# Designing a minibinder against a hemerythrin domain-containing protein

The target is a hemerythrin domain-containing protein from Roseobacteraceae.

Target sequence: MTAPPNQDDRNLGLTPTDVGLLATPLDFIAEDHDRIRNMCALIEYIADRPETHPEIVAQVSSFVRSELPALIADESSDLLPLMQRRCQPEDEIARLRTRLDAEHDTAMYLLPDALETLDALEAGRDDVPEASLHLLRNFAAHLHRHLIFENAILIPLARARLTPDDLNTLRARMTERRGLTQSKDRDDAP

Starting binder: MDELLKKLEELLRSGKATEAEIDEVLEEIIKFFKDDPEYMIRLLRFFLHFLEEIGDDLDDDTYDLIDKAFERIFKEFDRYYEARRR

The predicted pose of the binder on its target:
Amino acid sequence: MTAPPNQDDRNLGLTPTDVGLLATPLDFIAEDHDRIRNMCALIEYIADRPETHPEIVAQVSSFVRSELPALIADESSDLLPLMQRRCQPEDEIARLRTRLDAEHDTAMYLLPDALETLDALEAGRDDVPEASLHLLRNFAAHLHRHLIFENAILIPLARARLTPDDLNTLRARMTERRGLTQSKDRDDAP
Amino acid sequence: MDELLKKLEELLRSGKATEAEIDEVLEEIIKFFKDDPEYMIRLLRFFLHFLEEIGDDLDDDTYDLIDKAFERIFKEFDRYYEARRR
């Protein structure tokens, strides 16, 4: 790294989404799409400059390891099944879900290799193969393009079709996935 | 609305559309939402099919342009659907 960045001016855009937004879970998911977009740009930067400051690499690696799988699971395990039940035939939800599930599977397939490369770069290794950097770029490109389907179609359709009860279910599942449920009061359970 | 969707497609395929050009078309499309919210679903279906067909051919600048355009559209969607969710 050539110069230390001003941390106030170097907001990488990966700061964890405010857990208060879980009260409006589609807003939480939309905010996380901005974080994924920022992650993708940073990965491209890192792949082009393998000597990138380890602190920047570490923030990206932490996001990929700890946040991204939960974001994918929010959609694949919770949101899309709810939408499958709520959407009308003209929404073509089965077509959308088939596409998004395949893209999520690809992202999760690529994720371990992306993490290995990021970890090696964070450790300052100078022997990272160009093929590994290429795969890292492919990971970012895949997710960047995936976000268009999410933002242009998935989120607006969810806002149009999900009921308040569905959103409460989504909120509960996303909260539990993050370990933020103090305890699920058994009296509140059905 | 079919003519506006065709214009939007031509702009996006060109790879040279400006944010202002996209916004102009979207502003006209959004006017249909007031008449019938099902026009919103038609826009969403258009994007599903469009991105499946040519998404691999779009450059990153065009993807970013689409993302920014939809941030703007979400505000209109939220305003409309927030009123109906009561």

All structures and outcomes here are computed predictions, untested by experiment.

## Charged contacts and the patch around target Phe149

Round 1. Does Arg45Gln/Asp56Ser/Asp60Gln in the starting binder tend to improve or spoil predicted binding?

Prediction: It tends to spoil it. Binder Gln45 keeps the hydrogen bond to the backbone of target Glu90 but no longer rests against target Glu92. Binder position 56 only grazes target Arg145 either way. Two salt bridges disappear, from binder Asp60 to target Arg145 and from binder Glu38 to target Arg161, which may explain the setback.

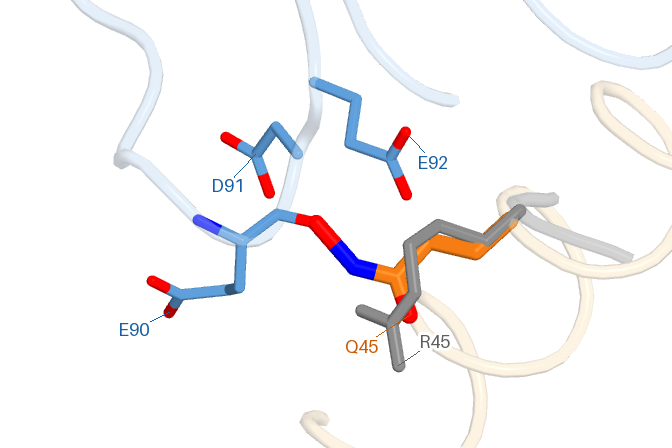
Arg45Gln beside target Glu90, Asp91 and Glu92, with the old side chain gray, the new one orange and target residues blue. The close-ups each come from a single predicted structure, whose polar contacts are dashed; the text goes by what most predictions agree on, which may be fewer bonds.

Round 2. Were the binder to carry Glu38Ile/Leu51Ala/Asp78Ile, how would it fare against the starting design?

Prediction: Likely far worse, with no reliable placement on the target. Originally, binder Glu38 and Asp78 pair with target Arg161 and Arg159, while binder Leu51 lies against target Phe149. Isoleucine cannot form salt bridges and alanine has little reach, so any of the three replacements could contribute.

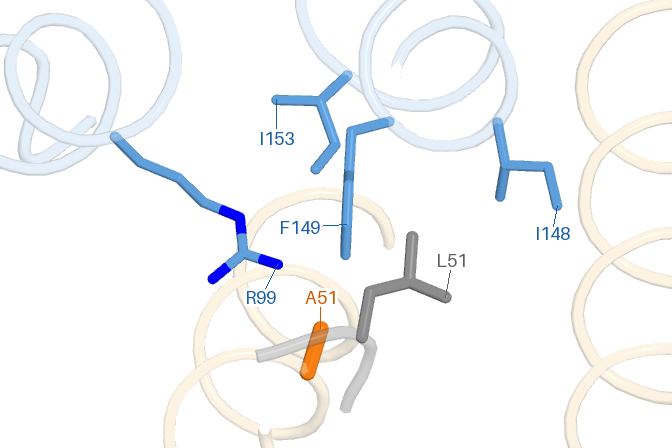
Leu51Ala with target Arg99, Ile148, Phe149 and Ile153.

Round 3. How does Leu44Gln/Glu52Lys/Tyr81His compare with the starting design in modelled binding?

Prediction: It binds far more weakly, and its position is uncertain. Binder Leu44 normally sits on target Ile153, Pro156 and Leu157, a nonpolar surface that probably suits glutamine poorly. Lysine reverses the charge of binder Glu52, which pairs with target Arg95, and histidine replaces the tyrosine touching target Ala160. Their effects cannot be separated.

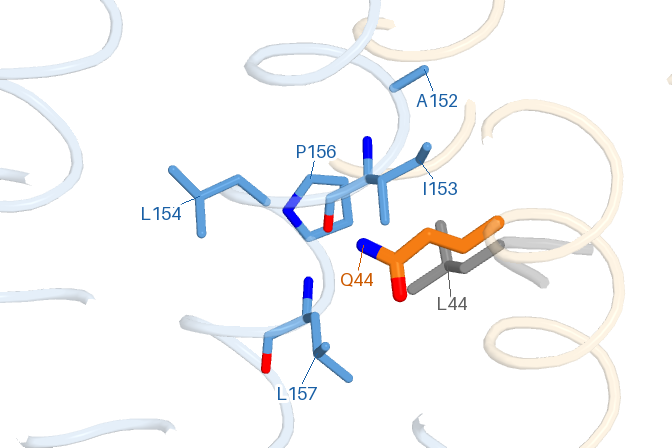
Leu44Gln, laid onto the earlier design's pose, near target Ile153, Pro156 and Leu157.

Round 4. Would Arg45His/Leu51Gly be expected to bind any differently from the starting design?

Prediction: Yes, more weakly. Binder His45 keeps the hydrogen bond to the target's Glu90 backbone and adds one to its Asp91. Binder Gly51 makes a backbone hydrogen bond to target Arg99, but binder positions 51 and 48 both lose their packing against target Phe149. That loss, along with glycine's tendency to loosen helices, may outweigh the new bonds.

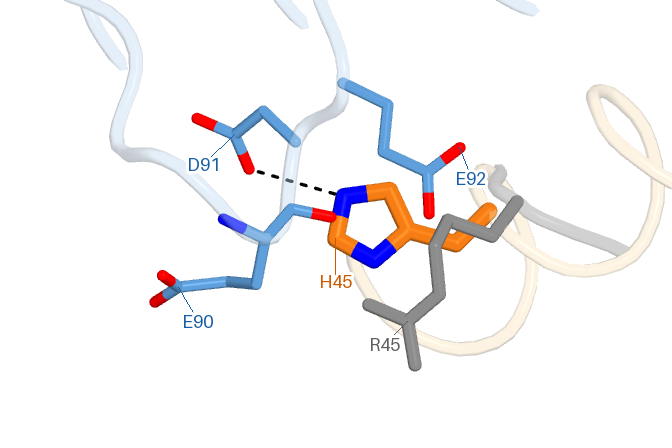
Arg45His next to target Glu90, Asp91 and Glu92.

Round 5. If the binder differed from the starting design only by Phe47Leu/Leu48Phe, how would its computed affinity compare?

Prediction: It would be higher, making this the best design so far. Binder Phe48 meets the same target residues as the leucine it replaces: Arg95, Leu96, Phe149 and Ile153. Binder Leu47 only brushes target Ile153, where phenylalanine sat closely, and binder Leu44 loses that contact. The larger side chain at 48 may fill its site better, though neither replacement is tested alone. Both are carried forward.

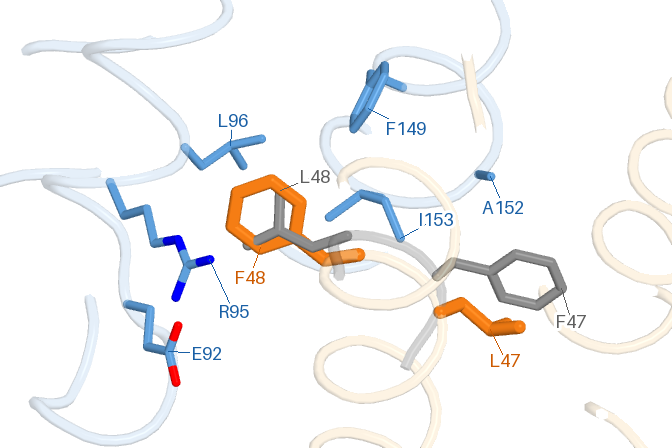
Phe47Leu/Leu48Phe among target Arg95, Leu96, Phe149 and Ile153.

## Along the binder's third helix

Round 6. Does Leu44Met help or harm predicted binding, relative to the best design so far?

Prediction: It seems to do neither, so leucine stays. Both side chains touch target Pro156, but methionine trades target Leu157 for Ile153. One nonpolar contact appears to substitute for another.

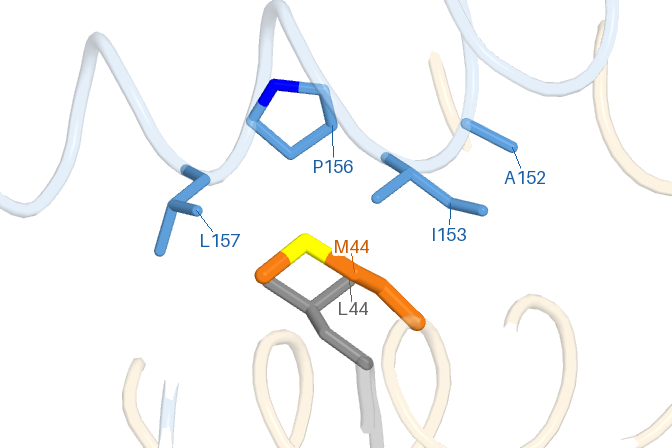
Leu44Met with target Ala152, Ile153, Pro156 and Leu157.

Round 7. How would a binder carrying Ile41Tyr fare against the best design so far?

Prediction: Likely on par, and the replacement is not kept. Binder Ile41 leans on target Arg161, while tyrosine also covers target Leu157 and Ala160. Meanwhile, binder Arg45 lets go of target Glu90 and Glu92, and binder His49 loses its hydrogen bond to target Arg95. Gains and losses may cancel.

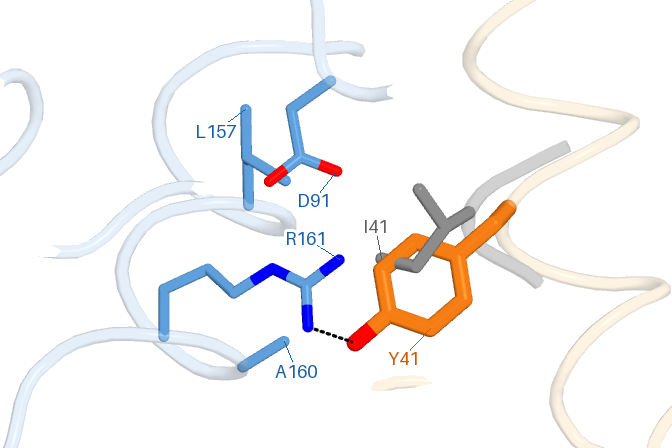
Ile41Tyr near target Leu157, Ala160 and Arg161.

Round 8. How is Phe48Tyr/Glu52Tyr expected to bind, compared with the best design so far?

Prediction: Far more weakly. Binder Tyr48 keeps the ring's contacts and adds a hydrogen bond to the backbone of target Leu96. Binder Tyr52 lies against target Arg95 and Arg99 but cannot reproduce glutamate's salt bridges to them. Losing that charge, burying a hydroxyl at 48, or both may be costly, even though binder Asp56 now pairs with target Arg99.

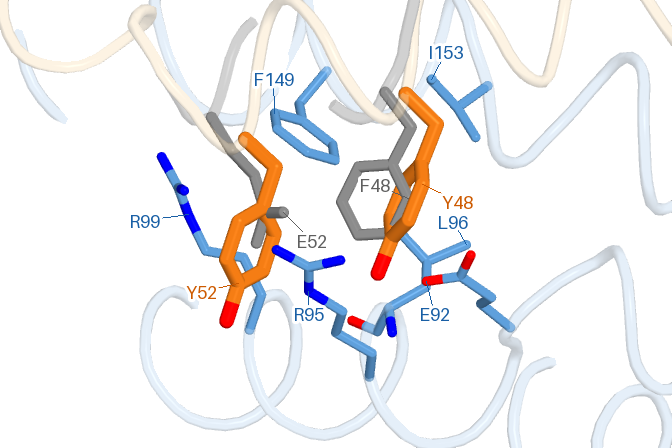
Phe48Tyr/Glu52Tyr among target Arg95, Leu96, Arg99 and Phe149.

Round 9. Would Phe48Ala/Gly55Thr change modelled binding from that of the best design so far?

Prediction: Yes, it becomes much weaker. Binder Ala48 reaches only target Ile153, giving up target Arg95, Leu96 and Phe149. Where binder Gly55 merely skims target Arg145, threonine hydrogen-bonds to target Arg99 and touches target Phe149. These additions probably cannot make up for the missing ring.

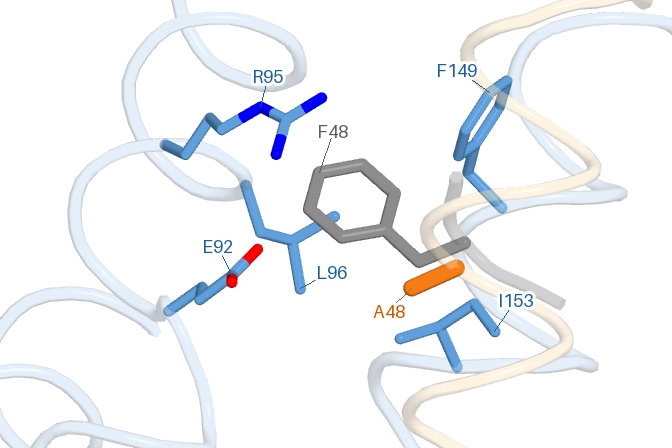
Phe48Ala with target Arg95, Leu96, Phe149 and Ile153.

Round 10. With Arg45Ile as its only difference from the best design so far, how would the binder's computed affinity compare?

Prediction: It would be roughly unchanged, and arginine stays. Isoleucine gives up the hydrogen bond to the target's Glu90 backbone and the contact with its Glu92, settling against target Asp91 instead. That hydrogen bond therefore seems dispensable.

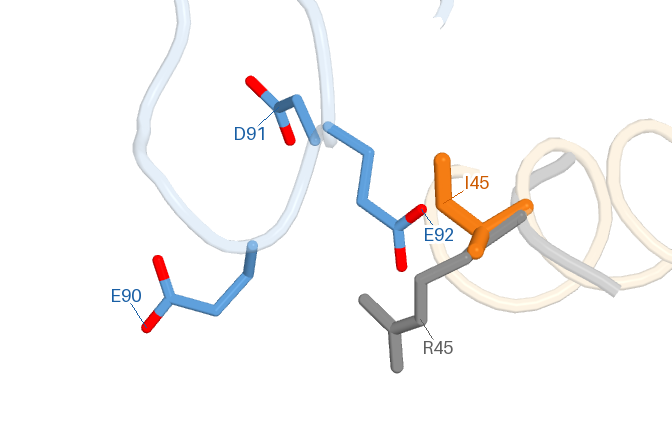
Arg45Ile beside target Glu90, Asp91 and Glu92.

## Across the binder's third and fourth helices

Round 11. Does Ile41Gln/Asp67Glu tend to strengthen or weaken the predicted binding of the best design so far?

Prediction: It tends to weaken it. Binder Glu67 preserves the salt bridge to target Arg37 and adds packing against target Ile148. Binder Gln41, however, hardly reaches target Arg161, on which isoleucine rests, and binder Arg45 loses target Glu90 and Glu92. A polar side chain at 41 may be the problem, but it is not tested separately.

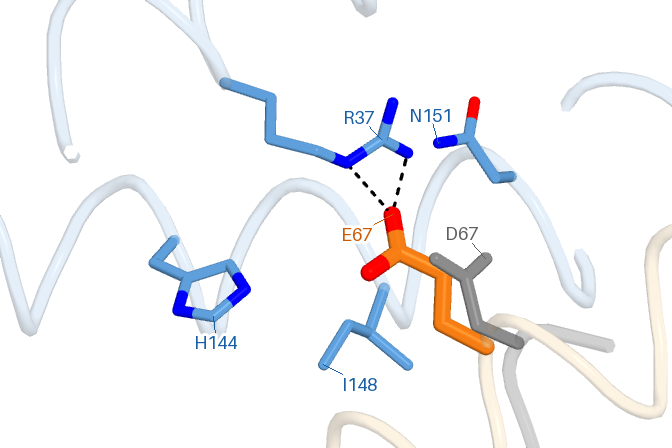
Asp67Glu with target Arg37, His144, Ile148 and Asn151.

Round 12. Were the binder to carry Leu44Phe/Tyr63Gln/Tyr81Glu, how would it stand against the best design so far?

Prediction: Likely worse. Binder Phe44 keeps target Pro156 but loses target Leu157. Binder position 63 leaves target His144 and Ile148 for Arg145, and binder position 81 moves from target Ala160 to Arg159. The whole binder shifts, and its Asp67 and Glu71 form new salt bridges. Extra bulk at 44 or the loss of either tyrosine could be disturbing the fit.

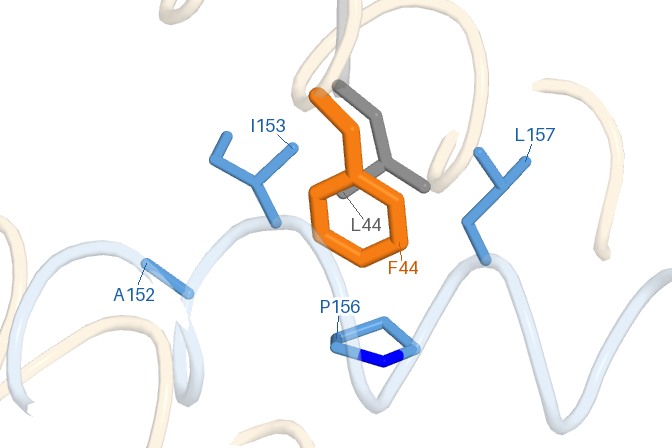
Leu44Phe near target Ile153, Pro156 and Leu157.

## The surface around target Ile153

Round 13. How does Leu44Ile compare with the best design so far in modelled binding?

Prediction: It binds more tightly and is carried forward. Binder Ile44 keeps target Pro156 and exchanges target Leu157 for Ile153. Binder Met40 and Ile66 also come to rest on target Pro156 and Ile148, respectively. Methionine at 44 makes the same exchange without benefit, so those partners alone do not explain the gain. Isoleucine's compact, branched shape may seat the helix better.

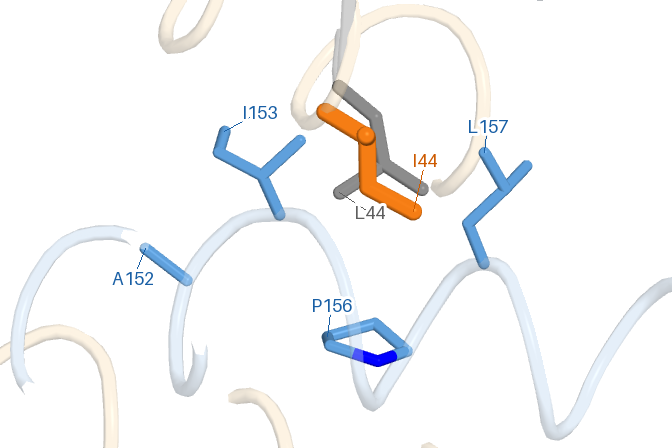
Leu44Ile with target Ala152, Ile153, Pro156 and Leu157.

Round 14. Would Leu47Arg make any difference to the expected binding of the best design so far?

Prediction: Yes, it is far weaker, and no dependable arrangement of the complex emerges. Binder Leu47 only lightly touches target Ala152 and Ile153, yet both are nonpolar. A long, charged arginine probably finds neither room nor a partner there, so a light contact need not mean a tolerant position.

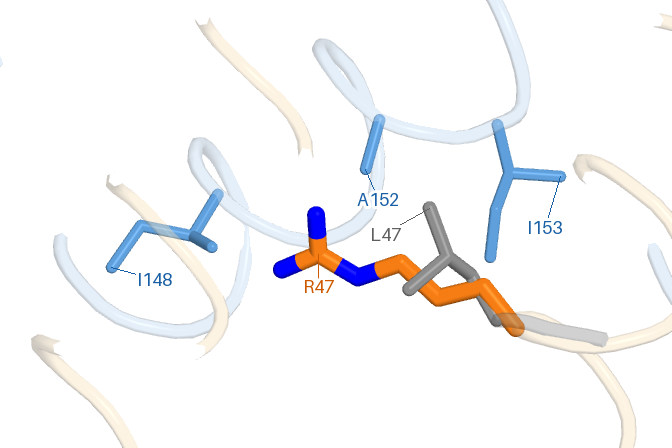
Leu47Arg near target Ile148, Ala152 and Ile153.

Round 15. Imagine the best design so far altered only by Ile44Glu/Phe48Ile. How would its computed affinity compare?

Prediction: It would be much lower. Both new side chains touch target Ile153, but binder position 44 loses target Pro156, and position 48 loses target Arg95, Leu96 and Phe149. A charge on a nonpolar surface and an underfilled site are both plausible causes.

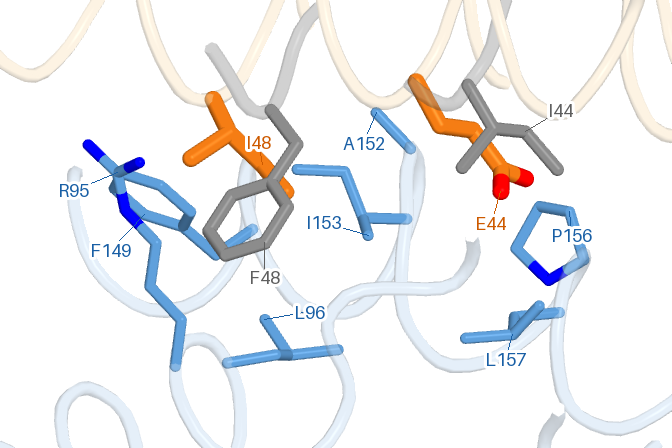
Ile44Glu/Phe48Ile among target Arg95, Leu96, Phe149, Ile153 and Pro156.

## The target's acidic stretch and the edges of the interface

Round 16. Does Arg45Tyr improve or spoil predicted binding, relative to the best design so far?

Prediction: It tends to spoil it. Binder Arg45 by now only grazes target Glu90 and Glu92, whereas tyrosine lies against target Asp91 and hydrogen-bonds to its backbone. Binder Met40 loses target Pro156, but the contacts do not clearly explain the decline.

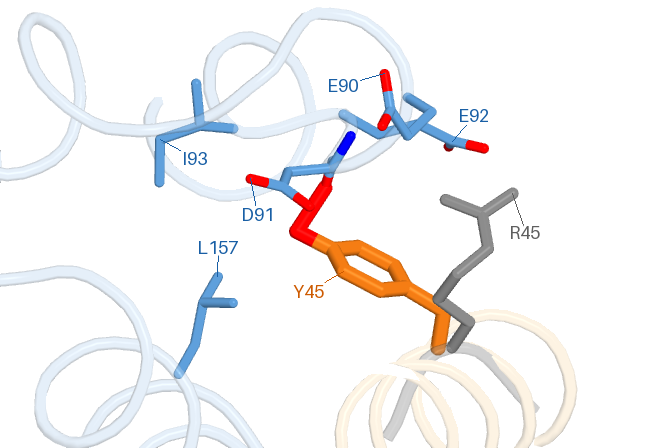
Arg45Tyr beside target Glu90, Asp91 and Glu92.

Round 17. How would a binder with Ile41Leu/His49Arg/Asp67Val fare against the best design so far?

Prediction: Likely better, and all three replacements are kept. Binder Leu41 settles on target Ala160 and Arg161, which isoleucine scarcely reaches at this stage. Binder Arg49 turns a hydrogen bond with target Glu92 into a salt bridge, and binder Arg45 gains one with target Asp91. Binder Val67 gives up the salt bridge to target Arg37 but stays against target Ile148. Closer packing and better charge matching may both help, though no single replacement can be credited.

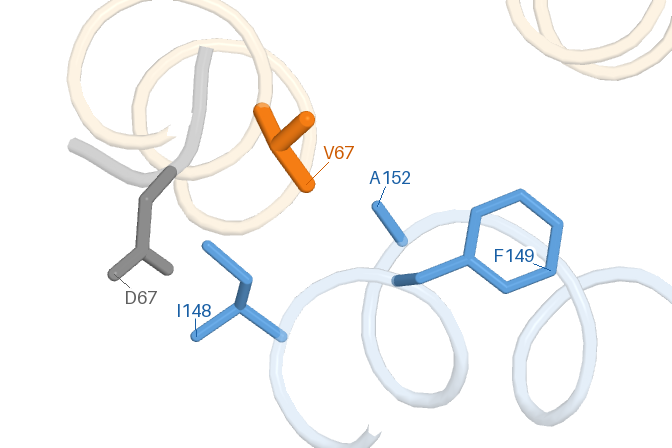
Asp67Val, with the old binder laid onto the new pose, near target Ile148, Phe149 and Ala152.

Round 18. How is Arg85Gln expected to bind, compared with the best design so far?

Prediction: About the same, and it is not adopted. Neither side chain at binder position 85 makes a lasting contact with the target, which probably explains why removing the charge matters little.

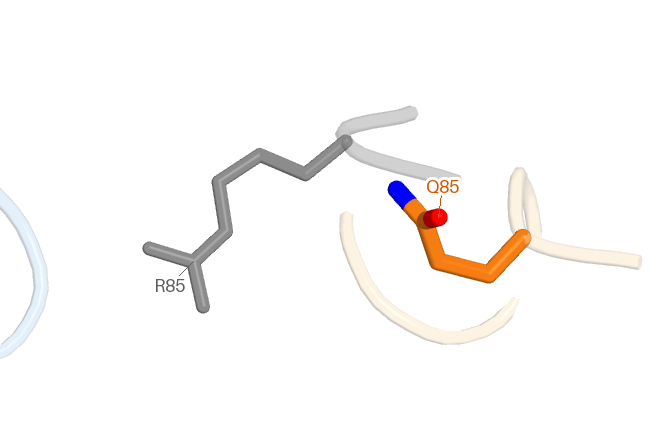
Arg85Gln, with the old binder laid onto the new pose and no target residue close enough to draw.

## The whole interface

The best design overall comes from round 17 and is predicted to bind far better than the start. It carries Ile41Leu/Leu44Ile/Phe47Leu/Leu48Phe/His49Arg/Asp67Val.

Final binder: MDELLKKLEELLRSGKATEAEIDEVLEEIIKFFKDDPEYMLRLIRFLFRFLEEIGDDLDDDTYDLIVKAFERIFKEFDRYYEARRR

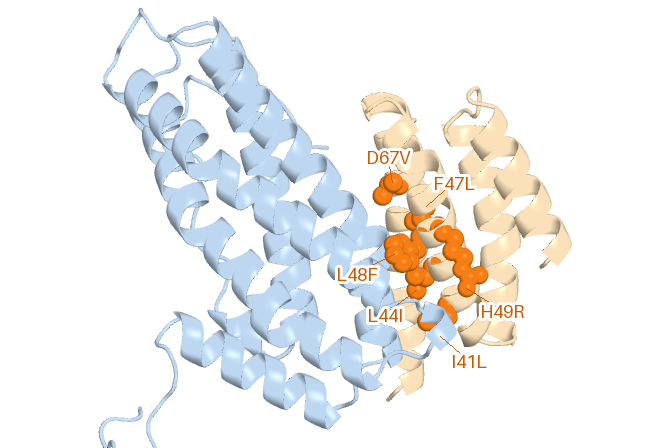
The final complex, with the target pale blue, the binder pale orange and side chains that differ from the start as orange spheres.

What does this target want from a binder?

The predictions favor a nonpolar center on the binder's third helix: Phe48 against target Arg95, Leu96, Phe149 and Ile153, and Ile44 against target Ile153 and Pro156. Binder leucines at 41, 47 and 51 extend that surface, while binder Tyr63 and Val67 cover target Ile148 from the fourth helix.

Around this center, they favor complementary charges. Binder Glu52 pairs with target Arg95 and Arg99, binder Asp60 and Asp78 with target Arg145 and Arg159, and binder Arg45 and Arg49 with the target's acidic stretch from Glu90 to Glu92. Binder position 45 also tolerates isoleucine in an earlier design.

The clearest things to avoid in the binder are arginine at 47 and tyrosine at 45, each tested alone. Combined replacements also argue against polar or charged residues at 44, alanine, isoleucine or tyrosine at 48, a shortened side chain at 51, and removing the acids that face the target's arginines.